Single-residue changes in a nanobody against a DUF6916 protein

The target was a DUF6916 domain-containing protein from Pseudomonadota.

Target sequence: MLNTLRSEDFQPLIGQACRFQAPQQAEIELRIQAVRDKPLSQVPGWETEQRMPFVVELVASETTQLVDAVGRLRLPASGTQPERVLEDVWISRTGAMGRDRSLYYFQLPFN

Starting nanobody, numbered sequentially along the chain: EVQLVESGGGLVKPGGSLRLSCAASGFTVSSLSTAWFRQAPGKEREFVSAILRLGSTSYVDSVKGRFTISRDNAKNSLYLQMNSLRAEDTAVYYCAARDSSSDPDSSRVYWGQGTLVTVSS

In silico complex, binder last:
């Protein structure tokens, strides 16, 4: 379940590729670049009962028209963790912000 | 300043309908991806439905065919029409907006205060 994942589940995957597919679109390969906690995304008053929200930052080198979507994410195996398929994953395109502008940047929020 | 204010929760019998509203201020409702989440007593908060900046919608499987998300730019509001309500739909419903601006350091989710929906005979 998406709401039980933690940023620690993604830390071992940094540098590895995953695959994302929105409905009626081609699957796109994305490299996991970073995982960041987002404490300001917590619901006020629930901080001790809420899993810490985080984002997974992704980069694609292939041309894509993807901006926002909800779709399927295929995670690679890592250590003792098997390959996983996550449904209903949000993806949002972000700016390069001083990074390589020939690449495409995205975030996956886990609230 | 971004603010979200939910309303429209209440007590309703199984099979009934309810429409939740979320009034947005500090942004134009169509400029961010917006969503409804819910949290039942003793459970983790779960995704219910989203409407993305470009208008596409998504729903968790348990509500497909019963719930409809929409927005109204004239009223700067997000809505959740809930039909065929069931006891398991009982929860506090939260409106959320995701600011995924071009600066990833400033991206965040904004939340409303929640509105309680109780489905009980």
């Amino acid at each position: 379940m998406l709401n039980t994942l933690r940023s620690e589940d993604f830390q071992p995957l940094i540098g590895q590729a995953c695959r994302f597919q929105a409905p009626q679109q081609a699957e796109i390969e994305l490299r996991i670049q970073a995982v960041r906690d987002k404490p300001l995304s917590q619901v006020p008053g629930w901080e001790t009962e809420q899993r810490m929200p985080f984002v997974v930052e992704l980069v694609a080198s292939e041309t894509t028209q993807l901006v926002d979507a909800v779709g399927r994410l295929r995670l690679p195996a890592s250590g003792t963790q098997p390959e996983r398929v996550l449904e209903d994953v949000w993806i949002s395109r972000t700016g390069a912000m001083g990074r390589d502008r020939s690449l495409y940047y995205f975030q996956l929020p886990f609230n | 300043e971004v603010q979200l204010v939910e309303s429209g929760g209440g007590l309703v019998k199984p099979g009934g309908s309810l429409r939740l509203s979320c009034a947005a201020s500090g942004f134009t409702v169509s400029s961010l991806s917006t969503a409804w989440f819910r949290q039942a007593p003793g459970k983790e908060r779960e995704f219910v439905s989203a409407i993305l900046r470009l208008g596409s919608t998504s729903y968790v499987d348990s509500v497909k065919g019963r719930f409809t998300i929409s927005r109204d730019n004239a009223k700067n509001s997000l809505y959740l029409q809930m039909n065929s309500l069931r006891a398991e739909d009982t929860a506090v419903y939260y409106c959320a907006a995701r600011d995924s601006s071009s600066d990833p350091d400033s991206s965040r989710v904004y939340w409303g205060q929640g509105t309680l929906v109780t489905v009980s005979s």

All structures were modelled, and all effects on binding were predicted from them rather than measured.

1. Changing Asp105 to Ser in the binder's CDR3 was expected to hurt binding severely. Aspartate had formed a salt bridge with target Arg36, and the mutant could not be placed reliably on the target. Loss of the charge pair was a plausible cause.

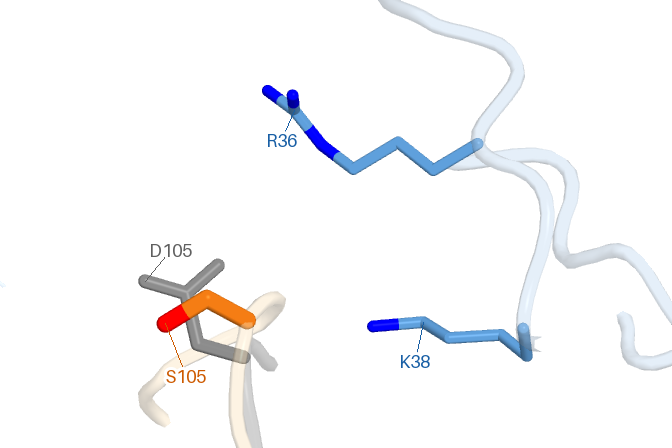
Asp105 to Ser near target Arg36 and Lys38, with the old side chain gray, the new one orange and target residues blue. Each close-up shows one of several predicted models, with close polar atoms joined by dashes; only those that persist from model to model count as bonds in the text.

2. Pro104 to Ser, also in CDR3, was expected to hurt greatly. Proline had rested against target Met97 while its backbone hydrogen-bonded to target Lys38 and Gln107. No dependable complex emerged with serine, perhaps because the rigid ring had held the loop in shape.

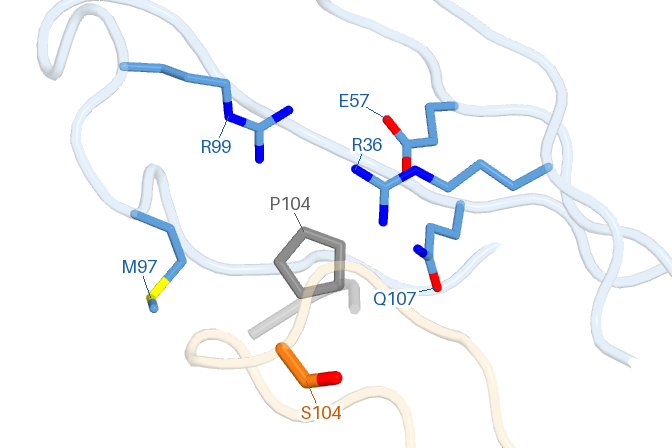
Pro104 to Ser, overlaid on the earlier pose, near target Met97 and Gln107.

3. Pro104 to Asp was expected to hurt badly as well, and left the binding mode uncertain. Like serine, aspartate lacks both proline's backbone constraint and its nonpolar surface for target Met97, so either loss may have mattered.

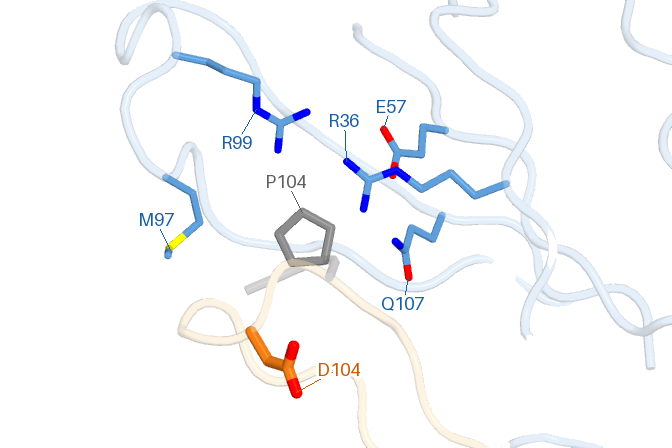
Pro104 to Asp, overlaid on the earlier pose, near target Arg36, Glu57 and Met97.

4. Changing Asp105 to Gln was expected to hurt severely. Glutamine can form hydrogen bonds but no salt bridge with target Arg36. The lack of a trustworthy pose suggested that polarity could not replace charge.

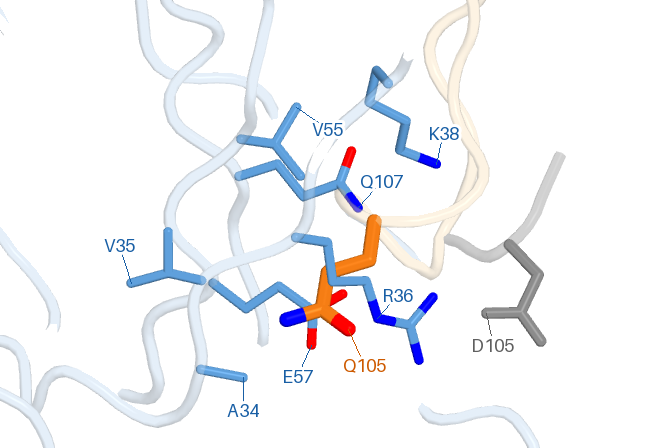
Asp105 to Gln, overlaid on the earlier pose, near target Arg36, Lys38 and Glu57.

5. In CDR3, Asp103 to Ser was expected to hurt greatly. Aspartate had lain against target Met97, whereas the mutant had no well-defined placement. That contact alone did not explain so large an effect.

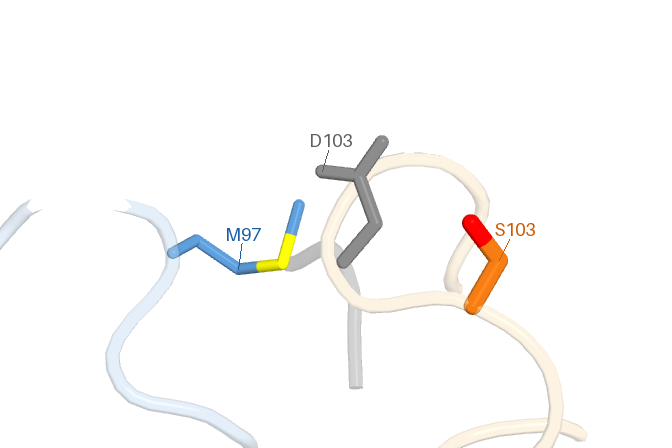
Asp103 to Ser, overlaid on the earlier pose, beside target Met97.

6. Asp105 to Tyr was expected to hurt badly, and gave no reliable complex. Small, amide and aromatic replacements had now all fared poorly, pointing to the missing negative charge opposite target Arg36. The starting nanobody remained the current lead.

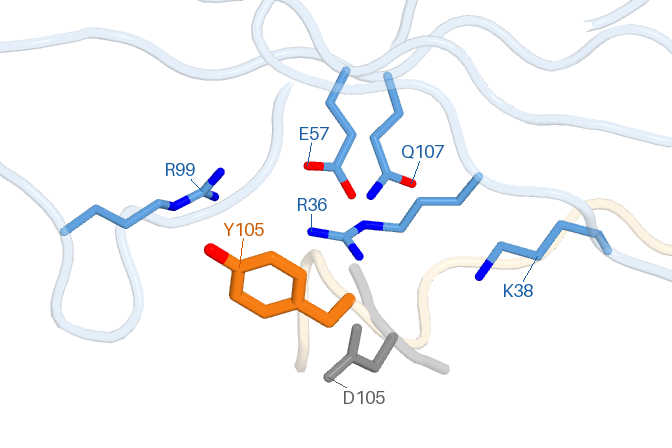
Asp105 to Tyr near target Arg36, Lys38 and Gln107.

7. Changing Arg98 to Leu in CDR3 was expected to help, and this mutant became the current lead. Leucine kept arginine's packing against target Trp90 and Pro109, gave up a hydrogen bond to target Gln107 and added contact with target Ser92. A medium-sized hydrophobic group probably suited the two rings better than a charged one. Elsewhere, binder Arg53 gained hydrogen bonds to target Asp68, Ser92 and Arg93, while binder Leu52 and Ser102 lost contacts with target Val70 and Gly95, respectively.

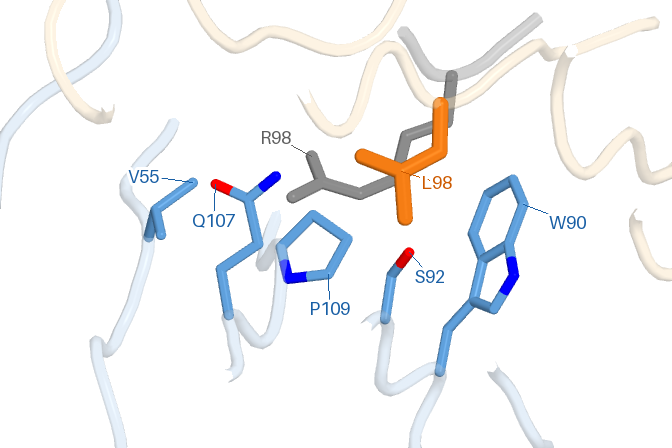
Arg98 to Leu among target Trp90, Ser92, Gln107 and Pro109.

8. Ser33 to Ala in CDR1 was expected to make little difference, so the current lead was kept. Alanine preserved the contact with target Trp90 but dropped the hydrogen bond to target Asp68, which therefore appeared dispensable.

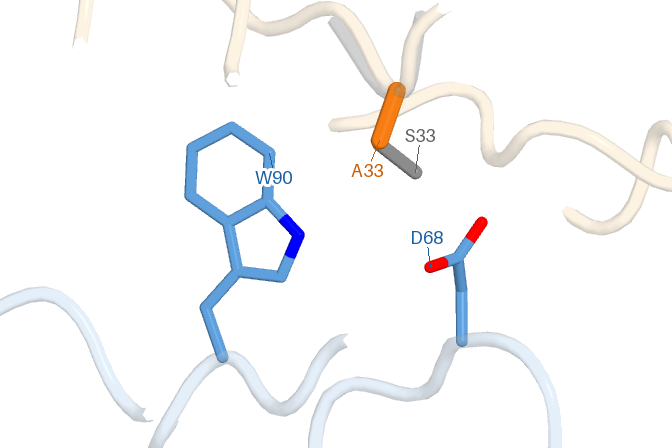
Ser33 to Ala beside target Asp68 and Trp90.

9. Val109 to Phe, a CDR3 change, was expected to hurt. Phenylalanine retained the backbone hydrogen bond to target Ser41 and the contact with target Pro109, and also reached target Trp90. Binder Gln113 met target Pro44, but binder Arg53 and Asp103 lost packing against target Asp68 and Met97, respectively. Accommodating the ring may have disturbed the fit elsewhere.

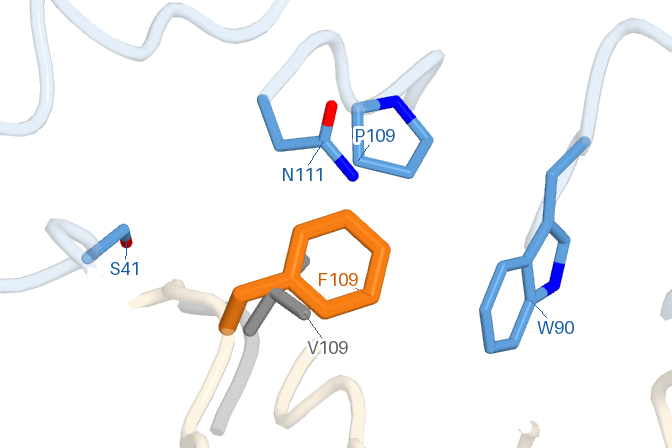
Val109 to Phe near target Ser41, Trp90 and Pro109.

10. Changing Val109 to Lys was expected to hurt severely. Valine had sat against target Pro109, and the mutant could not be positioned with confidence. A long, charged side chain was probably costly to bury on this nonpolar surface.

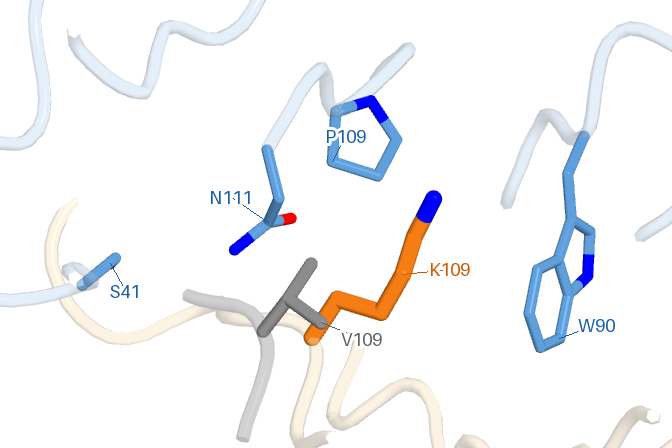
Val109 to Lys near target Trp90, Pro109 and Asn111.

11. In CDR2, Leu52 to Tyr was expected to help, and it joined Leu98 in the current lead. Tyrosine maintained packing against target Asp68 and Ala69 and added a hydrogen bond to the backbone of target Val70, which leucine's side chain cannot make. The binder also shifted, its Phe47, Ala96 and Arg108 gaining contacts with target Asp88, Trp90 and Ser41, respectively. Framework contacts with target Asn3 were lost, as was binder Ser33's contact with Trp90. The benefit could have come from the new bond, the shift or both.

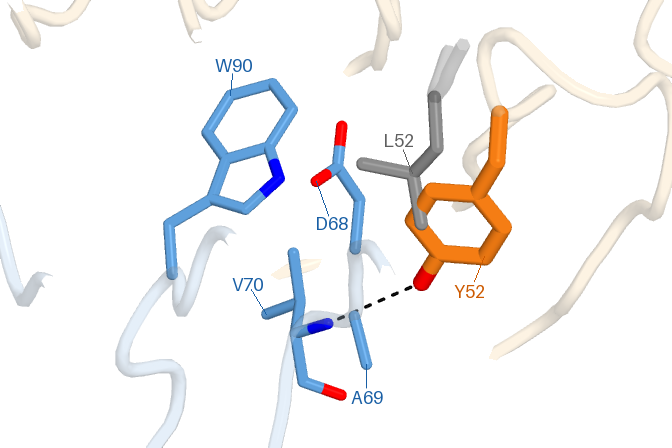
Leu52 to Tyr beside target Asp68, Ala69 and Val70.

12. The CDR2 change Arg53 to Asn was expected to hurt. Arginine had packed against target Asp68, formed a salt bridge with it and hydrogen-bonded to the backbone of target Arg93. Asparagine only grazed Asp68, suggesting that length and positive charge were useful here.

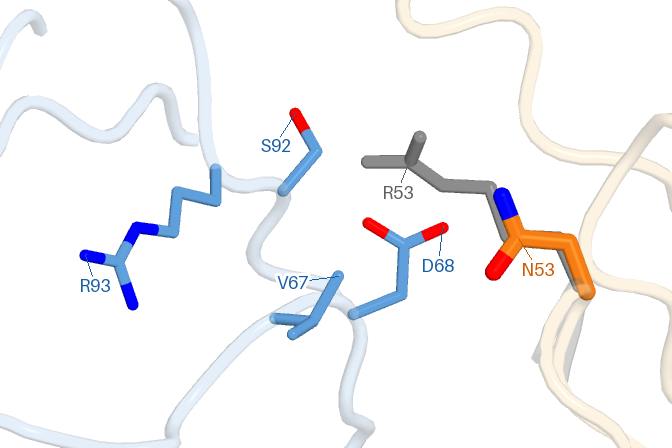
Arg53 to Asn near target Val67, Asp68 and Arg93.

13. Leu98 to Trp was expected to hurt greatly. Leucine had contacted target Trp90 and Ser92, and tryptophan additionally reached target Ile91, Gln107, Leu108 and Pro109. However, the binder moved, and its Phe47 lost both packing and a backbone hydrogen bond with target Asp88. The bulky ring seemed to gain local contact at the expense of the overall fit.

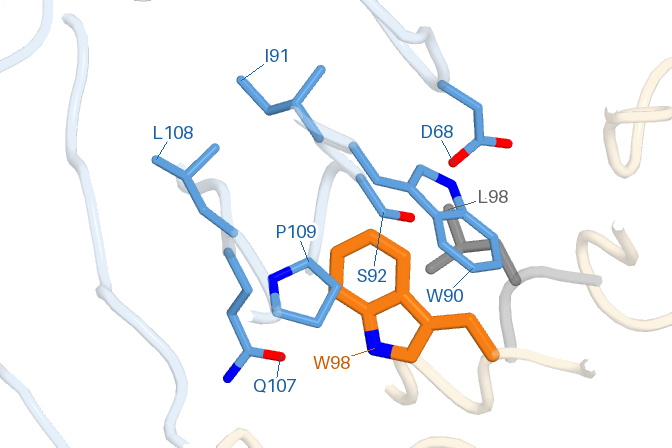
Leu98 to Trp among target Trp90, Ile91, Ser92, Gln107, Leu108 and Pro109.

14. Changing Leu98 to Thr was expected to hurt, though less than tryptophan. Threonine still touched target Trp90 but no longer packed against target Ser92, which also lost its hydrogen bond with binder Ser100. It was probably too short or too polar to replace leucine.

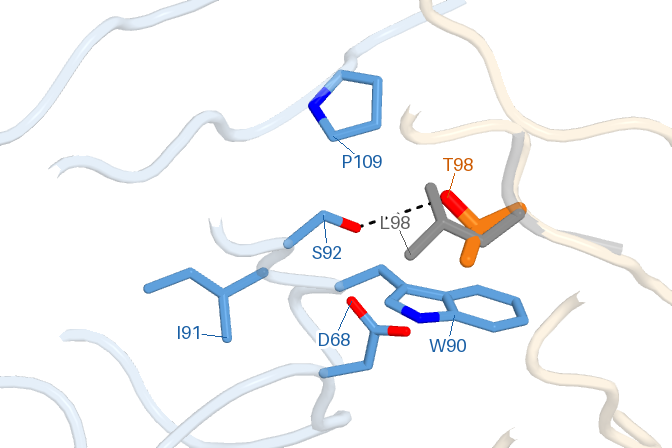
Leu98 to Thr near target Trp90, Ser92 and Pro109.

15. At the base of CDR3, Ala96 to Ile was expected to hurt badly. Alanine had packed against target Trp90, yet the larger isoleucine scarcely met it. Binder Val109 also lost contact with that ring, while binder Ser33 regained it. The branched side chain may have fitted poorly, although these contacts did not fully explain the size of the effect.

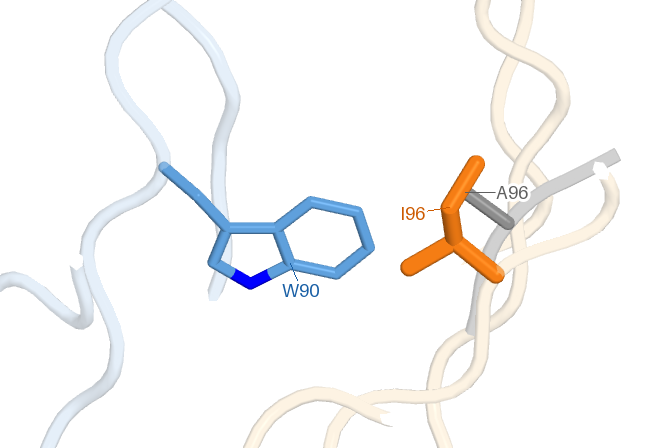
Ala96 to Ile beside target Trp90.

16. Arg53 to Leu was expected to hurt. Leucine made only marginal contact with target Asp68, forfeiting the salt bridge and the hydrogen bond to the backbone of target Arg93. With polar and nonpolar replacements both unfavorable, arginine's charge and reach were the likely assets.

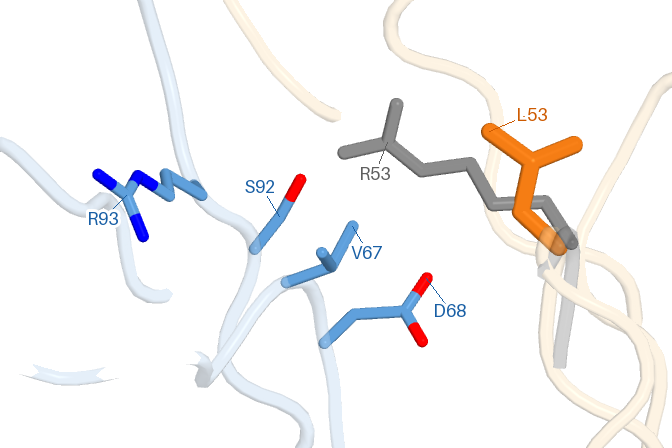
Arg53 to Leu near target Asp68, Ser92 and Arg93.

17. Changing Tyr52 to Lys was expected to hurt severely. Tyrosine had lain along target Asp68 and Ala69 and bonded to the backbone of target Val70, whereas lysine yielded no convincing pose. Despite the nearby aspartate, this position appeared to favor a packing surface over a flexible positive side chain.

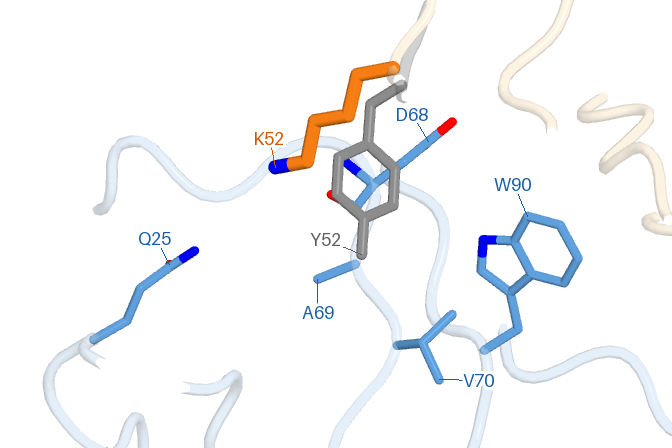
Tyr52 to Lys, overlaid on the earlier pose, near target Asp68, Ala69 and Val70.

The best design combined Arg98 to Leu with Leu52 to Tyr. Its interface was modelled with confidence, and it was predicted to bind far better than the starting nanobody.

Final sequence: EVQLVESGGGLVKPGGSLRLSCAASGFTVSSLSTAWFRQAPGKEREFVSAIYRLGSTSYVDSVKGRFTISRDNAKNSLYLQMNSLRAEDTAVYYCAALDSSSDPDSSRVYWGQGTLVTVSS

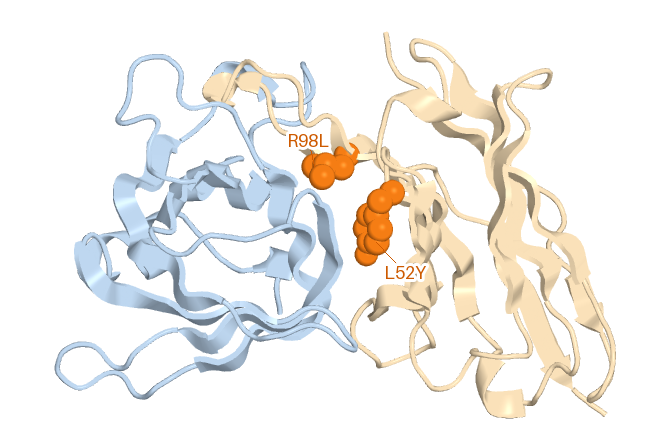
The final complex, with the target pale blue, the binder pale orange and the changed side chains, Tyr52 and Leu98, as orange spheres.

Overall, the predictions favored a closely fitted, nonpolar surface around target Trp90 and Pro109, with leucine at binder position 98, alanine at 96 and valine at 109. Larger side chains were disfavored at all three, even when they added contacts, as were positive charge at 98 or 109 and threonine at 98. Along the target strand from Asp68 to Val70, they favored tyrosine at binder position 52, for packing and a hydrogen bond to the backbone, and arginine at 53, to pair with Asp68. Lysine at 52 and shorter, neutral residues at 53 were disfavored, while binder Ser33 could spare its hydroxyl.

The predictions also favored keeping binder Asp103, Pro104 and Asp105. These were varied only in the starting nanobody, and of their contacts the final model showed just a backbone hydrogen bond from Asp105 to target Lys38, without the Arg36 salt bridge. Their value may therefore lie partly in shaping CDR3.